The target is an AlpA family phage regulatory protein from Pseudomonadota: MQIIRRAALCKKLGGIGTVSLWRLTRDDPSFPAGIKINKRIVGWLEHEIDDWIECRAASRVAKPEATAIGGGKND

The starting antibody Fv, numbered sequentially along each chain: VH: QVQLQQSGPELVRPGASVKISCKASGYDLIYYFFNWVKQRPGQGLEWIGWILQFNGAIKYNEKFKGKATLTVDKSSSTAFMQLSSLTSEDSAVYFCATRRPSSGDYWGQGTTVTVSS VL: DIVMTQAAFSNPVTLGTSASISCRSSKSVVYFLGYTYLYWYLQRPGQSPQLLIYRASNRASGVPDRFSGSGSGTDFALRISRVEAEDVGVYYCGQFDVTSSTFGTGTKLELK

Co-folded model of the target and the binder:
């Protein structure tokens, strides 16, 4: 079981910024919940992040061509 | 601890349809793929397609488009596969398997479908 | 589509010795997350396939440590040290990505 921290997670998600990651954790109920490593540091289980990413990618390729253009990036 | 229970054997006539089920228990299915796999007697494994319980997204092996139709009932944690226009080539054992992308998978016991005139 | 190639039979082995089963993919099975999505299964006579190895080298829960997976890119191997009678069956490699899944043709493990 491996923990991925904020900076590495931003990179893993395509180089998104920390504000974008914060919004994702707030607004997407399917996004894996963070865990406290200590009082100031939050991490995520990497396998949960991987699962979420793969489900999102699978949904995109399974949908009609319009989904491929707009992807899961829209609200 | 994940368990998959498939519906029982089916004996059907050519040209008919059959619907087999795969009930999952022992976990939350949000990040799981339900896969279906065909195995004819003495033959290898052939992937039919997957369906995500998460949102119902589906991907078929091109060979099985028009033959197989995948659905999922979220409330009962049950995946279904309907096989249509049955021929003797459809006689096989059909497995369901759940796969979590980050880890291993679990397989049902198989459902034997026999197409006989 | 990706073709997964296996020999139909392994070289016969003696109980207690090691065996190696090969699998070759027609394309890389390393996908955008950087993992190698190569899986190994054992199907014993009359049973469902059982996962042995996921992501090329990780043993599934409950699988003895005498099973190990190796390889990268397109060439993969499953090694079985100290072969036991219960290891007899057909071994499949498989690749799973977001767009498709493909199984190898299977390799039957035979005892001398």
């Amino acid at each position: 079981m491996q923990i991925i921290r904020r900076a590495a997670l931003c990179k893993k998600l395509g180089g998104i910024g920390t504000v974008s990651l914060w919004r994702l954790t707030r607004d997407d109920p399917s996004f894996p919940a963070g865990i406290k490593i200590n009082k100031r540091i939050v991490g995520w289980l990497e396998h949960e992040i991987d699962d979420w990413i793969e489900c999102r990618a699978a949904s995109r390729v399974a949908k009609p061509e319009a989904t491929a253009i707009g992807g899961g990036k829209n609200d | 601890q994940v368990q998959l229970q498939q519906s029982g054997p089916e004996l059907v006539r050519p040209g008919a349809s059959v619907k087999i089920s795969c009930k999952a228990s022992g976990y939350d299915l949000i990040y799981y793929f339900f896969n279906w796999v065909k195995q004819r007697p003495g033959q290898g494994l052939e992937w039919i397609g997957w369906i995500l319980q998460f949102n119902g997204a589906i991907k078929y092996n091109e060979k099985f488009k028009g033959k197989a139709t995948l659905t999922v009932d979220k409330s009962s944690s049950t995946a279904f596969m309907q096989l249509s226009s049955l021929t003797s080539e459809d006689s096989a054992v059909y497995f369901c398997a759940t796969r979590r992308p980050s880890s291993g998978d679990y397989w049902g016991q198989g459902t034997t479908v026999t197409v006989s005139s | 589509d990706i073709v997964m190639t296996q020999a139909a039979f392994s070289n016969p082995v003696t109980l207690g010795t090691s065996a190696s089963i090969s699998c070759r993919s027609s394309k890389s099975v390393v996908y955008f997350l950087g993992y190698t999505y190569l899986y190994w299964y054992l199907q014993r006579p009359g049973q469902s396939p059982q996962l042995l190895i996921y992501r090329a080298s990780n043993r599934a829960s409950g699988v003895p440590d005498r099973f190990s997976g190796s390889g990268s890119g397109t060439d993969f191997a499953l090694r079985i040290s100290r072969v036991e009678a219960e290891d007899v069956g057909v071994y499949y490699c498989g690749q799973f990505d977001v767009t498709s899944s493909t199984f190898g043709t299977g390799t039957k493990l035979e005892l001398k």

All structures and binding effects here are model predictions, not experimental findings.

## Mutant 1: CDR-H1 and H3

VH Phe33His + Pro101Lys replaces two nonpolar residues. Phe33 rests on target Cys55 and Ala58, and Pro101 on target Asp51 and Glu54. The predicted effect is an impairment, so the parent stays. No reliable pose emerges to tell us which mutation is responsible.

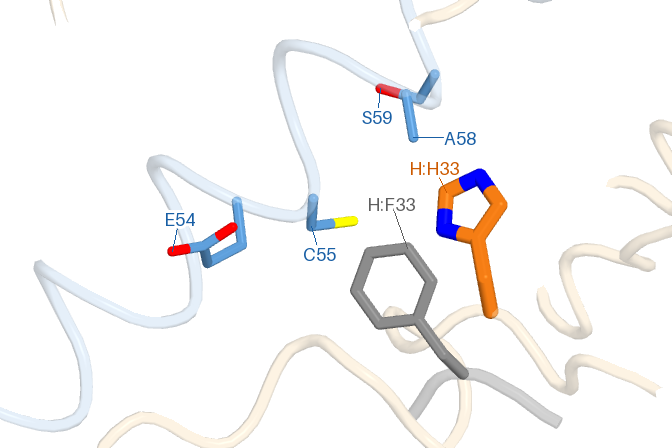
VH Phe33His near target Glu54, Cys55 and Ala58, with old side chains gray, new ones orange and target residues blue. Each close-up shows one of several predicted models, with close polar atoms joined by dashes; the text goes by what most predictions agree on, which may be fewer bonds.

## Mutant 2: CDR-H2, H3 and L3

VH Ala57Val + Pro101Leu + VL Thr99Leu alters residues touching target Ser59, Asp51/Glu54 and Val61, respectively. The modelled interface is more stable, and this becomes the parent.

The pose shifts. Val57 adds target Ala62, Leu101 lies against Asp50 and Glu54, and Leu99 keeps Val61. VH Arg99 also gains a salt bridge to target Glu54. Fuller hydrophobic coverage of the helix may explain the gain, though no single mutation can claim it.

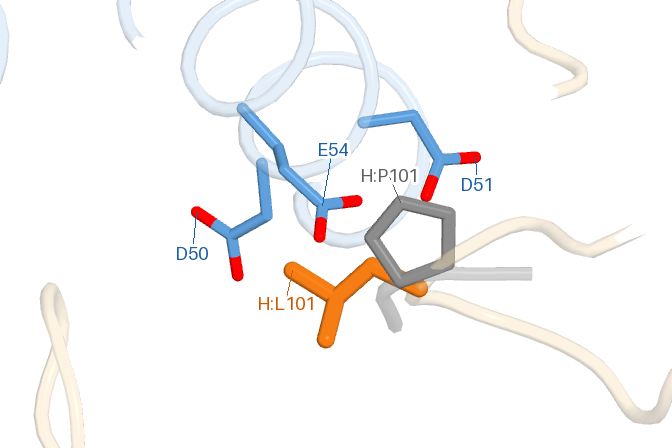
VH Pro101Leu beside target Asp50, Asp51 and Glu54.

## Mutant 3: CDR-H3

VH Leu101Phe puts a ring where leucine meets target Asp50 and Glu54. The prediction flags an affinity loss, and leucine stays. The model cannot place this mutant confidently, perhaps because a rigid ring fits the space poorly.

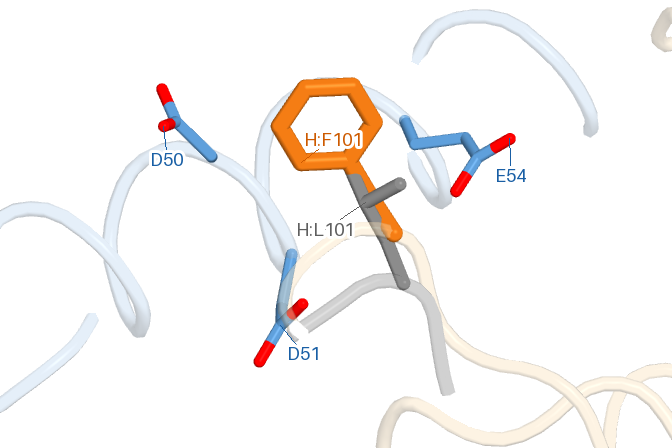
VH Leu101Phe beside target Asp50, Asp51 and Glu54.

## Mutant 4: CDR-H1 and L1

VH Tyr32Ser + VL Phe32Leu removes two rings. Tyr32 has no lasting target contact, while Phe32 touches target Ile53 and Glu54. The computed verdict is beneficial, and both carry forward. Leu32 keeps those contacts and adds Ala57, suggesting a better fit to the helix. Ser32 stays off the target but could contribute indirectly.

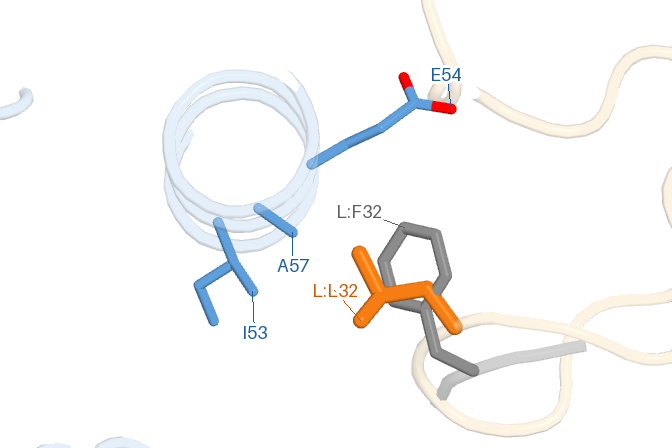
VL Phe32Leu beside target Ile53, Glu54 and Ala57.

## Mutant 5: CDR-H1, H2 and H3

In VH Tyr31Asp + Leu52Phe + Arg100Phe, the original Tyr31 hydrogen-bonds to the target's Ser30 backbone and packs against Ser30, Pro32, Asp51, Trp52 and Cys55. Leu52 touches target Cys55, and Arg100 forms a salt bridge with Asp51.

A large impairment is predicted, and the parent stays. There is no dependable pose, but removing a positive charge and adding a negative one near target Asp51 is a plausible cause.

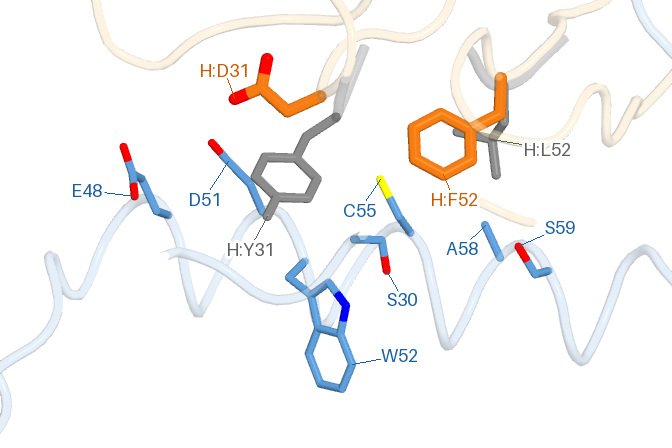
VH Tyr31Asp + Leu52Phe laid onto the parent's pose, near target Ser30, Asp51, Trp52 and Cys55.

## Mutant 6: CDR-H2

VH Ile58Thr makes a residue touching target Ala68 smaller and more polar. The modelled interface is about as stable as before, so the mutation is not kept. The pose shifts, Thr58 only grazes target Ala62, and two packing contacts elsewhere lapse. This position seems to carry little of the interface.

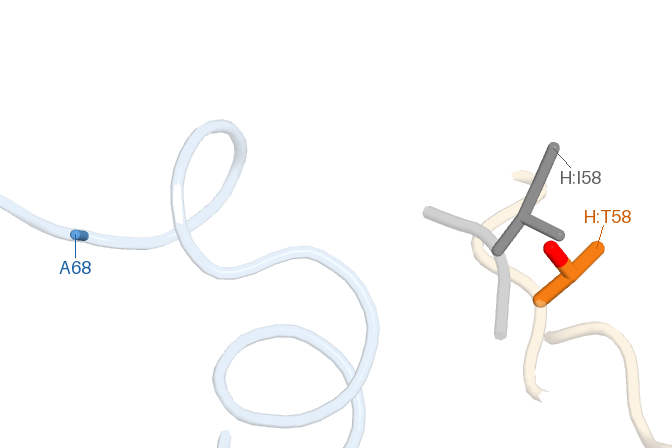
VH Ile58Thr near target Ala68.

## Mutant 7: CDR-H2

VH Gln53Tyr changes a residue with no consistent target contact. The prediction points to an affinity gain, and Tyr53 joins the parent. The tyrosine makes no steady contact either, so the contacts leave this result unexplained.

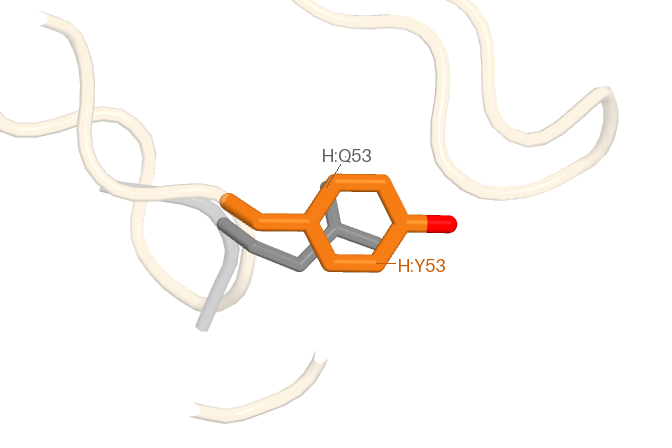
VH Gln53Tyr, with no target residue close enough to draw.

## Mutant 8: CDR-H1 and H2

VH Tyr31Val + Leu52Tyr shrinks the residue spanning target Ser30, Pro32, Asp51, Trp52 and Cys55, and enlarges its neighbor on Cys55. The computed verdict is strongly detrimental, and both are dropped. No convincing pose forms. As in mutant 5, losing Tyr31 coincides with a ring at VH 52, so either a gap or crowding could be responsible.

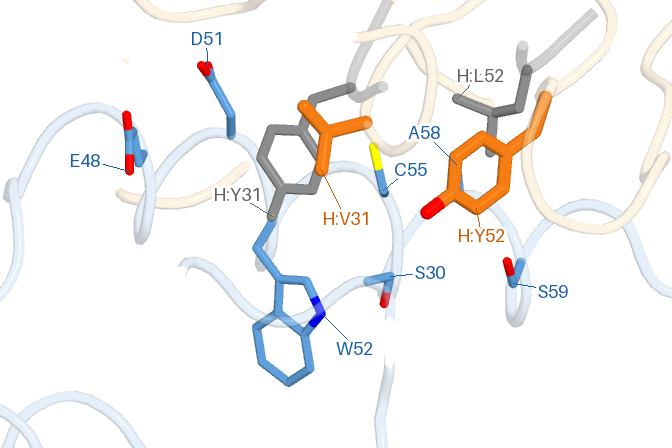
VH Tyr31Val + Leu52Tyr near target Ser30, Asp51, Trp52 and Cys55.

## Mutant 9: CDR-H3

VH Ser103Thr adds a methyl group to a residue that makes no regular target contact. It is a predicted wash, so serine stays. Thr103 also remains off the target, and VH Leu101 loses its backbone hydrogen bond to target Glu54 at little apparent cost.

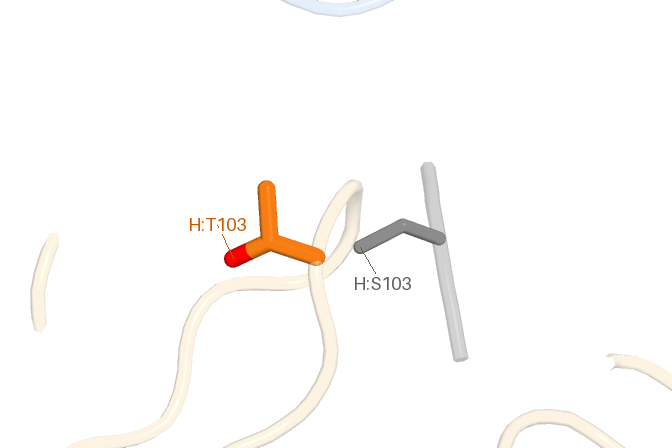
VH Ser103Thr, with no target residue close enough to draw.

## Mutant 10: CDR-L1 and L3

VL Leu33Lys + Val98Asn makes two hydrophobic residues polar. Leu33 covers target Asp50 and Ile53, and Val98 covers Ala58 and Val61. The modelled interface is much less stable, and the parent stays.

Lys33 lands near target Lys12, Asn98 retains only Ala58, and the VH Arg99 salt bridge disappears. Charge repulsion and lost hydrophobic packing probably both contribute.

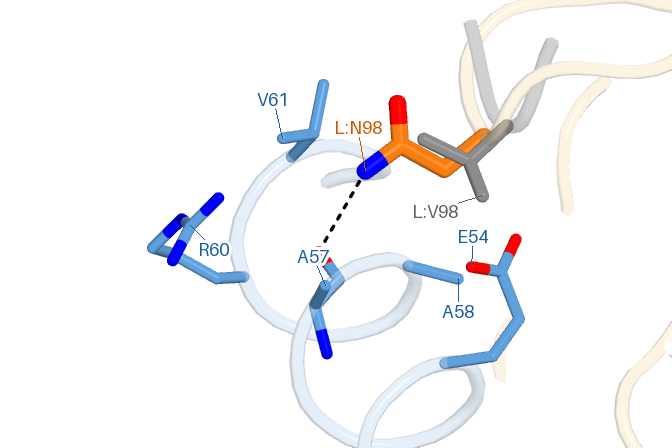
VL Val98Asn near target Ala57, Ala58 and Val61.

## Mutant 11: CDR-H2, H3 and L3

VH Ile58Asp + Leu101Arg + VL Val98Ile comes next. Ile58 skims target Ala62, and Val98 touches Ala58 and Val61. Leu101 packs against target Asp50 and Glu54, with backbone hydrogen bonds to Asp51 and Glu54. The prediction flags a large affinity loss, and none is kept.

Asp58 still skims Ala62, and Ile98 adds Ala57. Arg101 pairs with Glu54, but leucine's contacts vanish, as does the salt bridge from VH Arg100 to target Asp51. The new ion pair may be a poor trade for these.

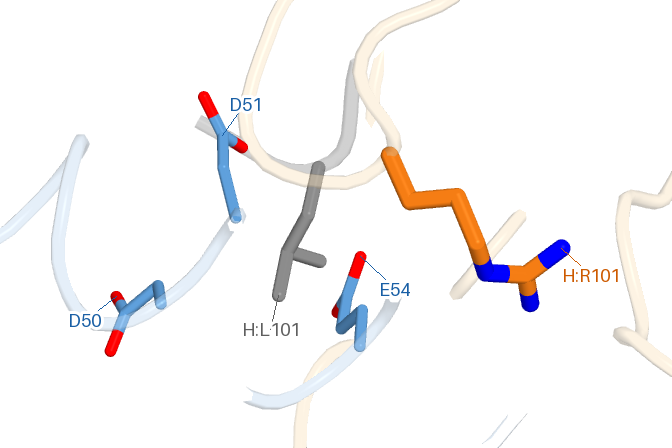
VH Leu101Arg beside target Asp50, Asp51 and Glu54.

## Mutant 12: CDR-L1

VL Leu33Trp enlarges the side chain lying on target Asp50 and Ile53. The computed verdict is detrimental, so leucine stays. Trp33 keeps Ile53 but trades Asp50 for Lys12, and VH Trp50 loses target Ala62. The indole may be too bulky to sit where leucine does.

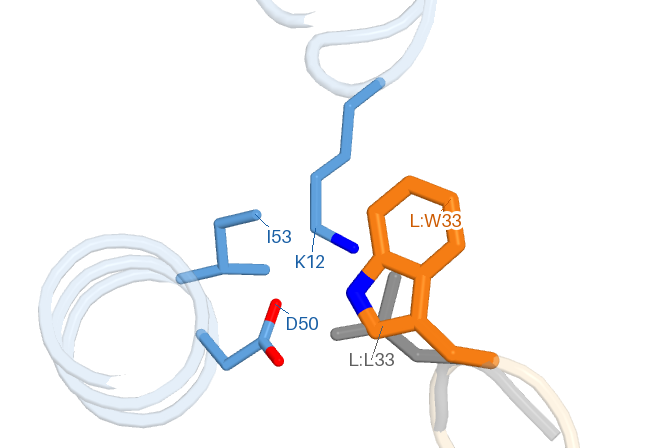
VL Leu33Trp among target Lys12, Asp50 and Ile53.

## Mutant 13: CDR-H1 and L1

VH Phe33Lys + VL Leu33Met + Tyr35Asn alters three contacts. Phe33 now touches target Glu54 and Ala58, Leu33 touches Asp50 and Ile53, and Tyr35 hydrogen-bonds to Asp50. An impairment is predicted, and the parent stays.

Met33 preserves leucine's contacts. Lys33 swaps packing for a salt bridge to Glu54, while Asn35 lets go of the target. Losing the two aromatic residues is the likelier explanation.

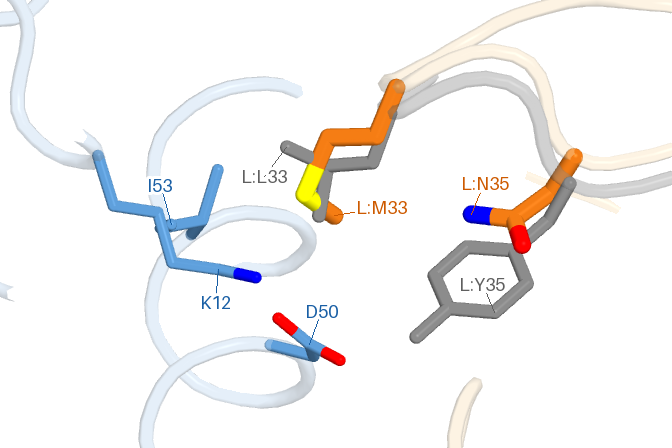
VL Leu33Met + Tyr35Asn near target Lys12, Asp50 and Ile53.

## Mutant 14: CDR-H1 and H2

VH Tyr31Ile + Trp50Phe + Phe54His changes three aromatics. Tyr31 spans the target's Ser30 loop and the helix, Trp50 covers Ala58 and Ala62, and Phe54 touches Ser30 and Cys55. The modelled interface is less stable, and all three are dropped.

Ile31 holds target Asp51, Trp52 and Cys55 but loses the loop, while Phe50 and His54 make only glancing contact. The VH Arg99 and Arg100 salt bridges also go. The smaller side chains seem to leave the interface underfilled.

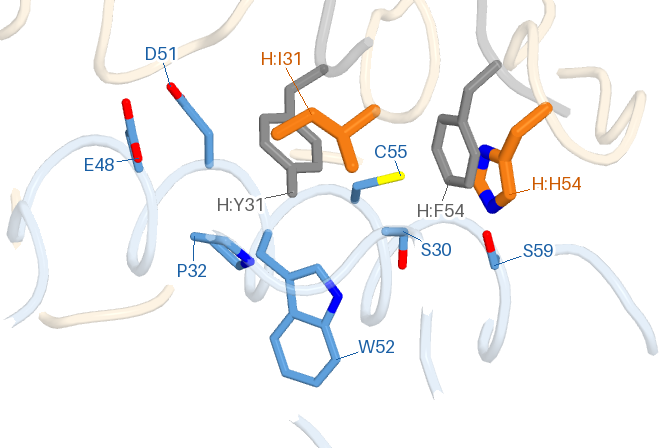
VH Tyr31Ile + Phe54His near target Ser30, Pro32, Trp52 and Cys55.

## Mutant 15: CDR-H2 and H3

VH Val57Leu + Ser102Tyr enlarges two residues. Val57 touches target Ser59, Ala62 and Lys63. Ser102 touches His47 and hydrogen-bonds to Asp51 through both backbone and side chain. The prediction indicates an affinity loss, so the parent stays.

Leu57 adds target Pro64, but Tyr102 loses the side-chain bond to Asp51, and VH Asn55 loses its bond to target Ser59. The extra packing apparently cannot compensate.

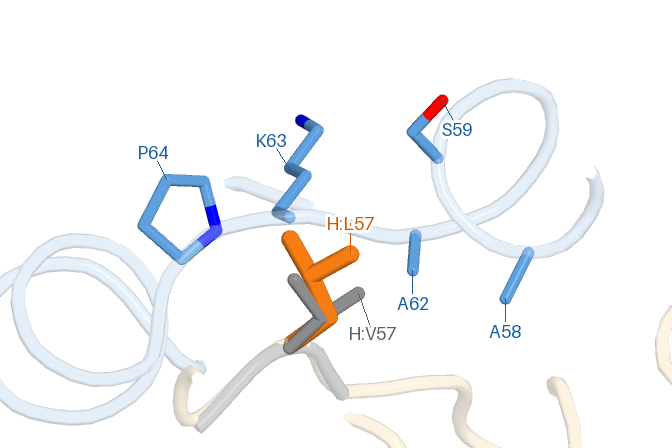
VH Val57Leu near target Ser59, Ala62, Lys63 and Pro64, with the parent laid onto the new pose.

## Mutant 16: CDR-H2 and L3

In VH Phe54Leu + VL Val98Leu, the original Phe54 touches target Ser30 and Cys55, and Val98 touches Ala58 and Val61. The computed verdict is beneficial, making this the parent. Leu54 keeps only Ser30, while Leu98 gives up Val61 to cover Glu54, Ala57 and Ala58. Leucine's longer reach at VL 98 may help, but neither mutation is tested alone.

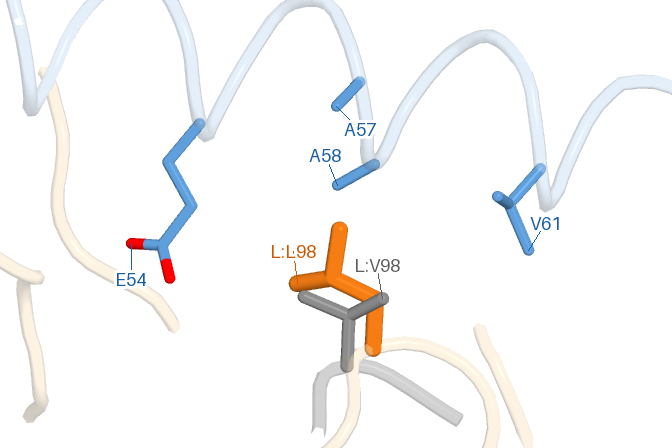
VL Val98Leu beside target Glu54, Ala57, Ala58 and Val61.

## Mutant 17: CDR-H1 and H2

VH Tyr31His + Phe33Arg + Lys59Ala changes the tyrosine bonded to target Ser30, the phenylalanine on Glu54 and Ala58, and a lysine without steady contact. A large impairment is predicted, and the parent stays.

His31 reproduces tyrosine's contacts, and Ala59 stays off the target. Arg33 pairs with target Glu54, but phenylalanine's packing and the VH Arg99 and Arg100 salt bridges are lost. The added arginine may compete for an acid that already has a partner.

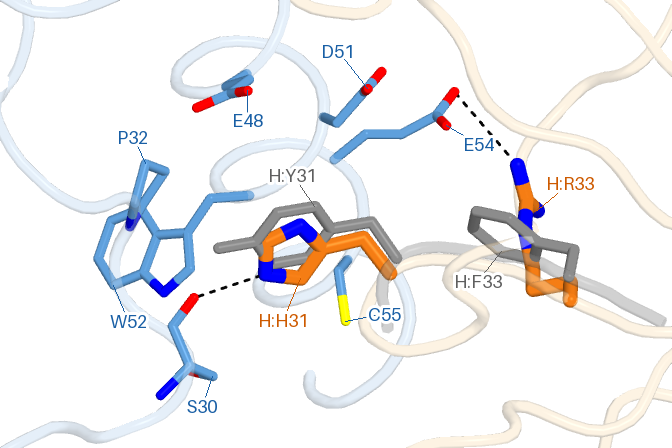
VH Tyr31His + Phe33Arg near target Ser30, Asp51, Trp52 and Glu54.

## Mutant 18: CDR-H2 and H3

VH Gly56Tyr + Ser102Ala replaces a glycine with no stable contact and the serine that touches target His47 and bonds twice to Asp51. The modelled interface is less stable, so neither is kept.

Tyr56 reaches target Thr67. Ala102 keeps His47 and the backbone bond but lacks the hydroxyl for the other. That loss echoes mutant 15, although replacing glycine could also strain its loop.

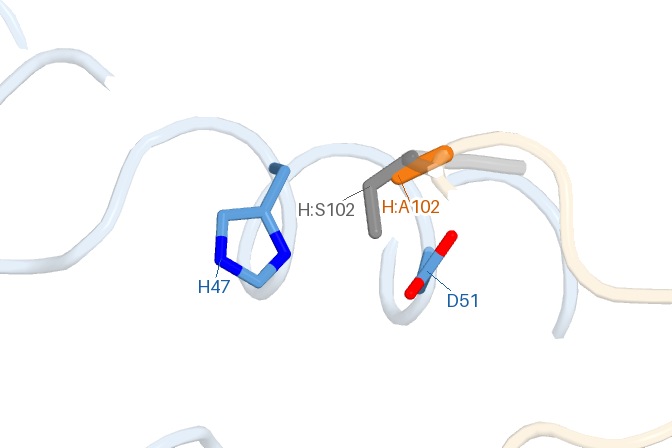
VH Ser102Ala beside target His47 and Asp51.

## The resulting design

Mutant 16 is the best overall, carrying VH Tyr32Ser + Gln53Tyr + Phe54Leu + Ala57Val + Pro101Leu and VL Phe32Leu + Val98Leu + Thr99Leu. It is predicted to bind far better than the starting design, with moderate confidence in the interface.

Its sequence: VH: QVQLQQSGPELVRPGASVKISCKASGYDLIYSFFNWVKQRPGQGLEWIGWILYLNGVIKYNEKFKGKATLTVDKSSSTAFMQLSSLTSEDSAVYFCATRRLSSGDYWGQGTTVTVSS VL: DIVMTQAAFSNPVTLGTSASISCRSSKSVVYLLGYTYLYWYLQRPGQSPQLLIYRASNRASGVPDRFSGSGSGTDFALRISRVEAEDVGVYYCGQFDLLSSTFGTGTKLELK

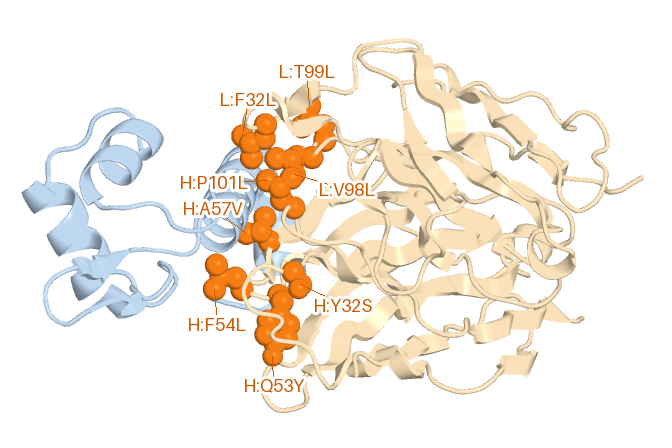
The final complex, with the target pale blue, the binder pale orange and changed side chains as orange spheres.

## What this target wants

The predictions favor a binder that covers the target helix from His47 to Ala62 and reaches the Ser30 loop. Each of the helix's central acids has polar partners: VL Tyr35 for Asp50, VH Arg100 and Ser102 for Asp51, and VH Arg99 and VL Tyr37 for Glu54.

Around these, the model prefers medium-sized aliphatic side chains: leucine at VH 101 and VL 32, 33, 98 and 99, and valine at VH 57. It also favors keeping VH Tyr31 between loop and helix, Leu52 on target Cys55, and Phe33 and Trp50 over target Ala58. Much of this evidence comes from combined mutations.

The clearest things to avoid are bulky rings at VH 101 and VL 33, each unfavorable on its own. The predictions also discourage removing the VH Ser102 hydroxyl or placing a positive charge near target Lys12. Even beside the acids, every mutant with lysine or arginine at VH 33 or 101 fares worse, so the model favors keeping hydrophobic packing there alongside the existing salt bridges.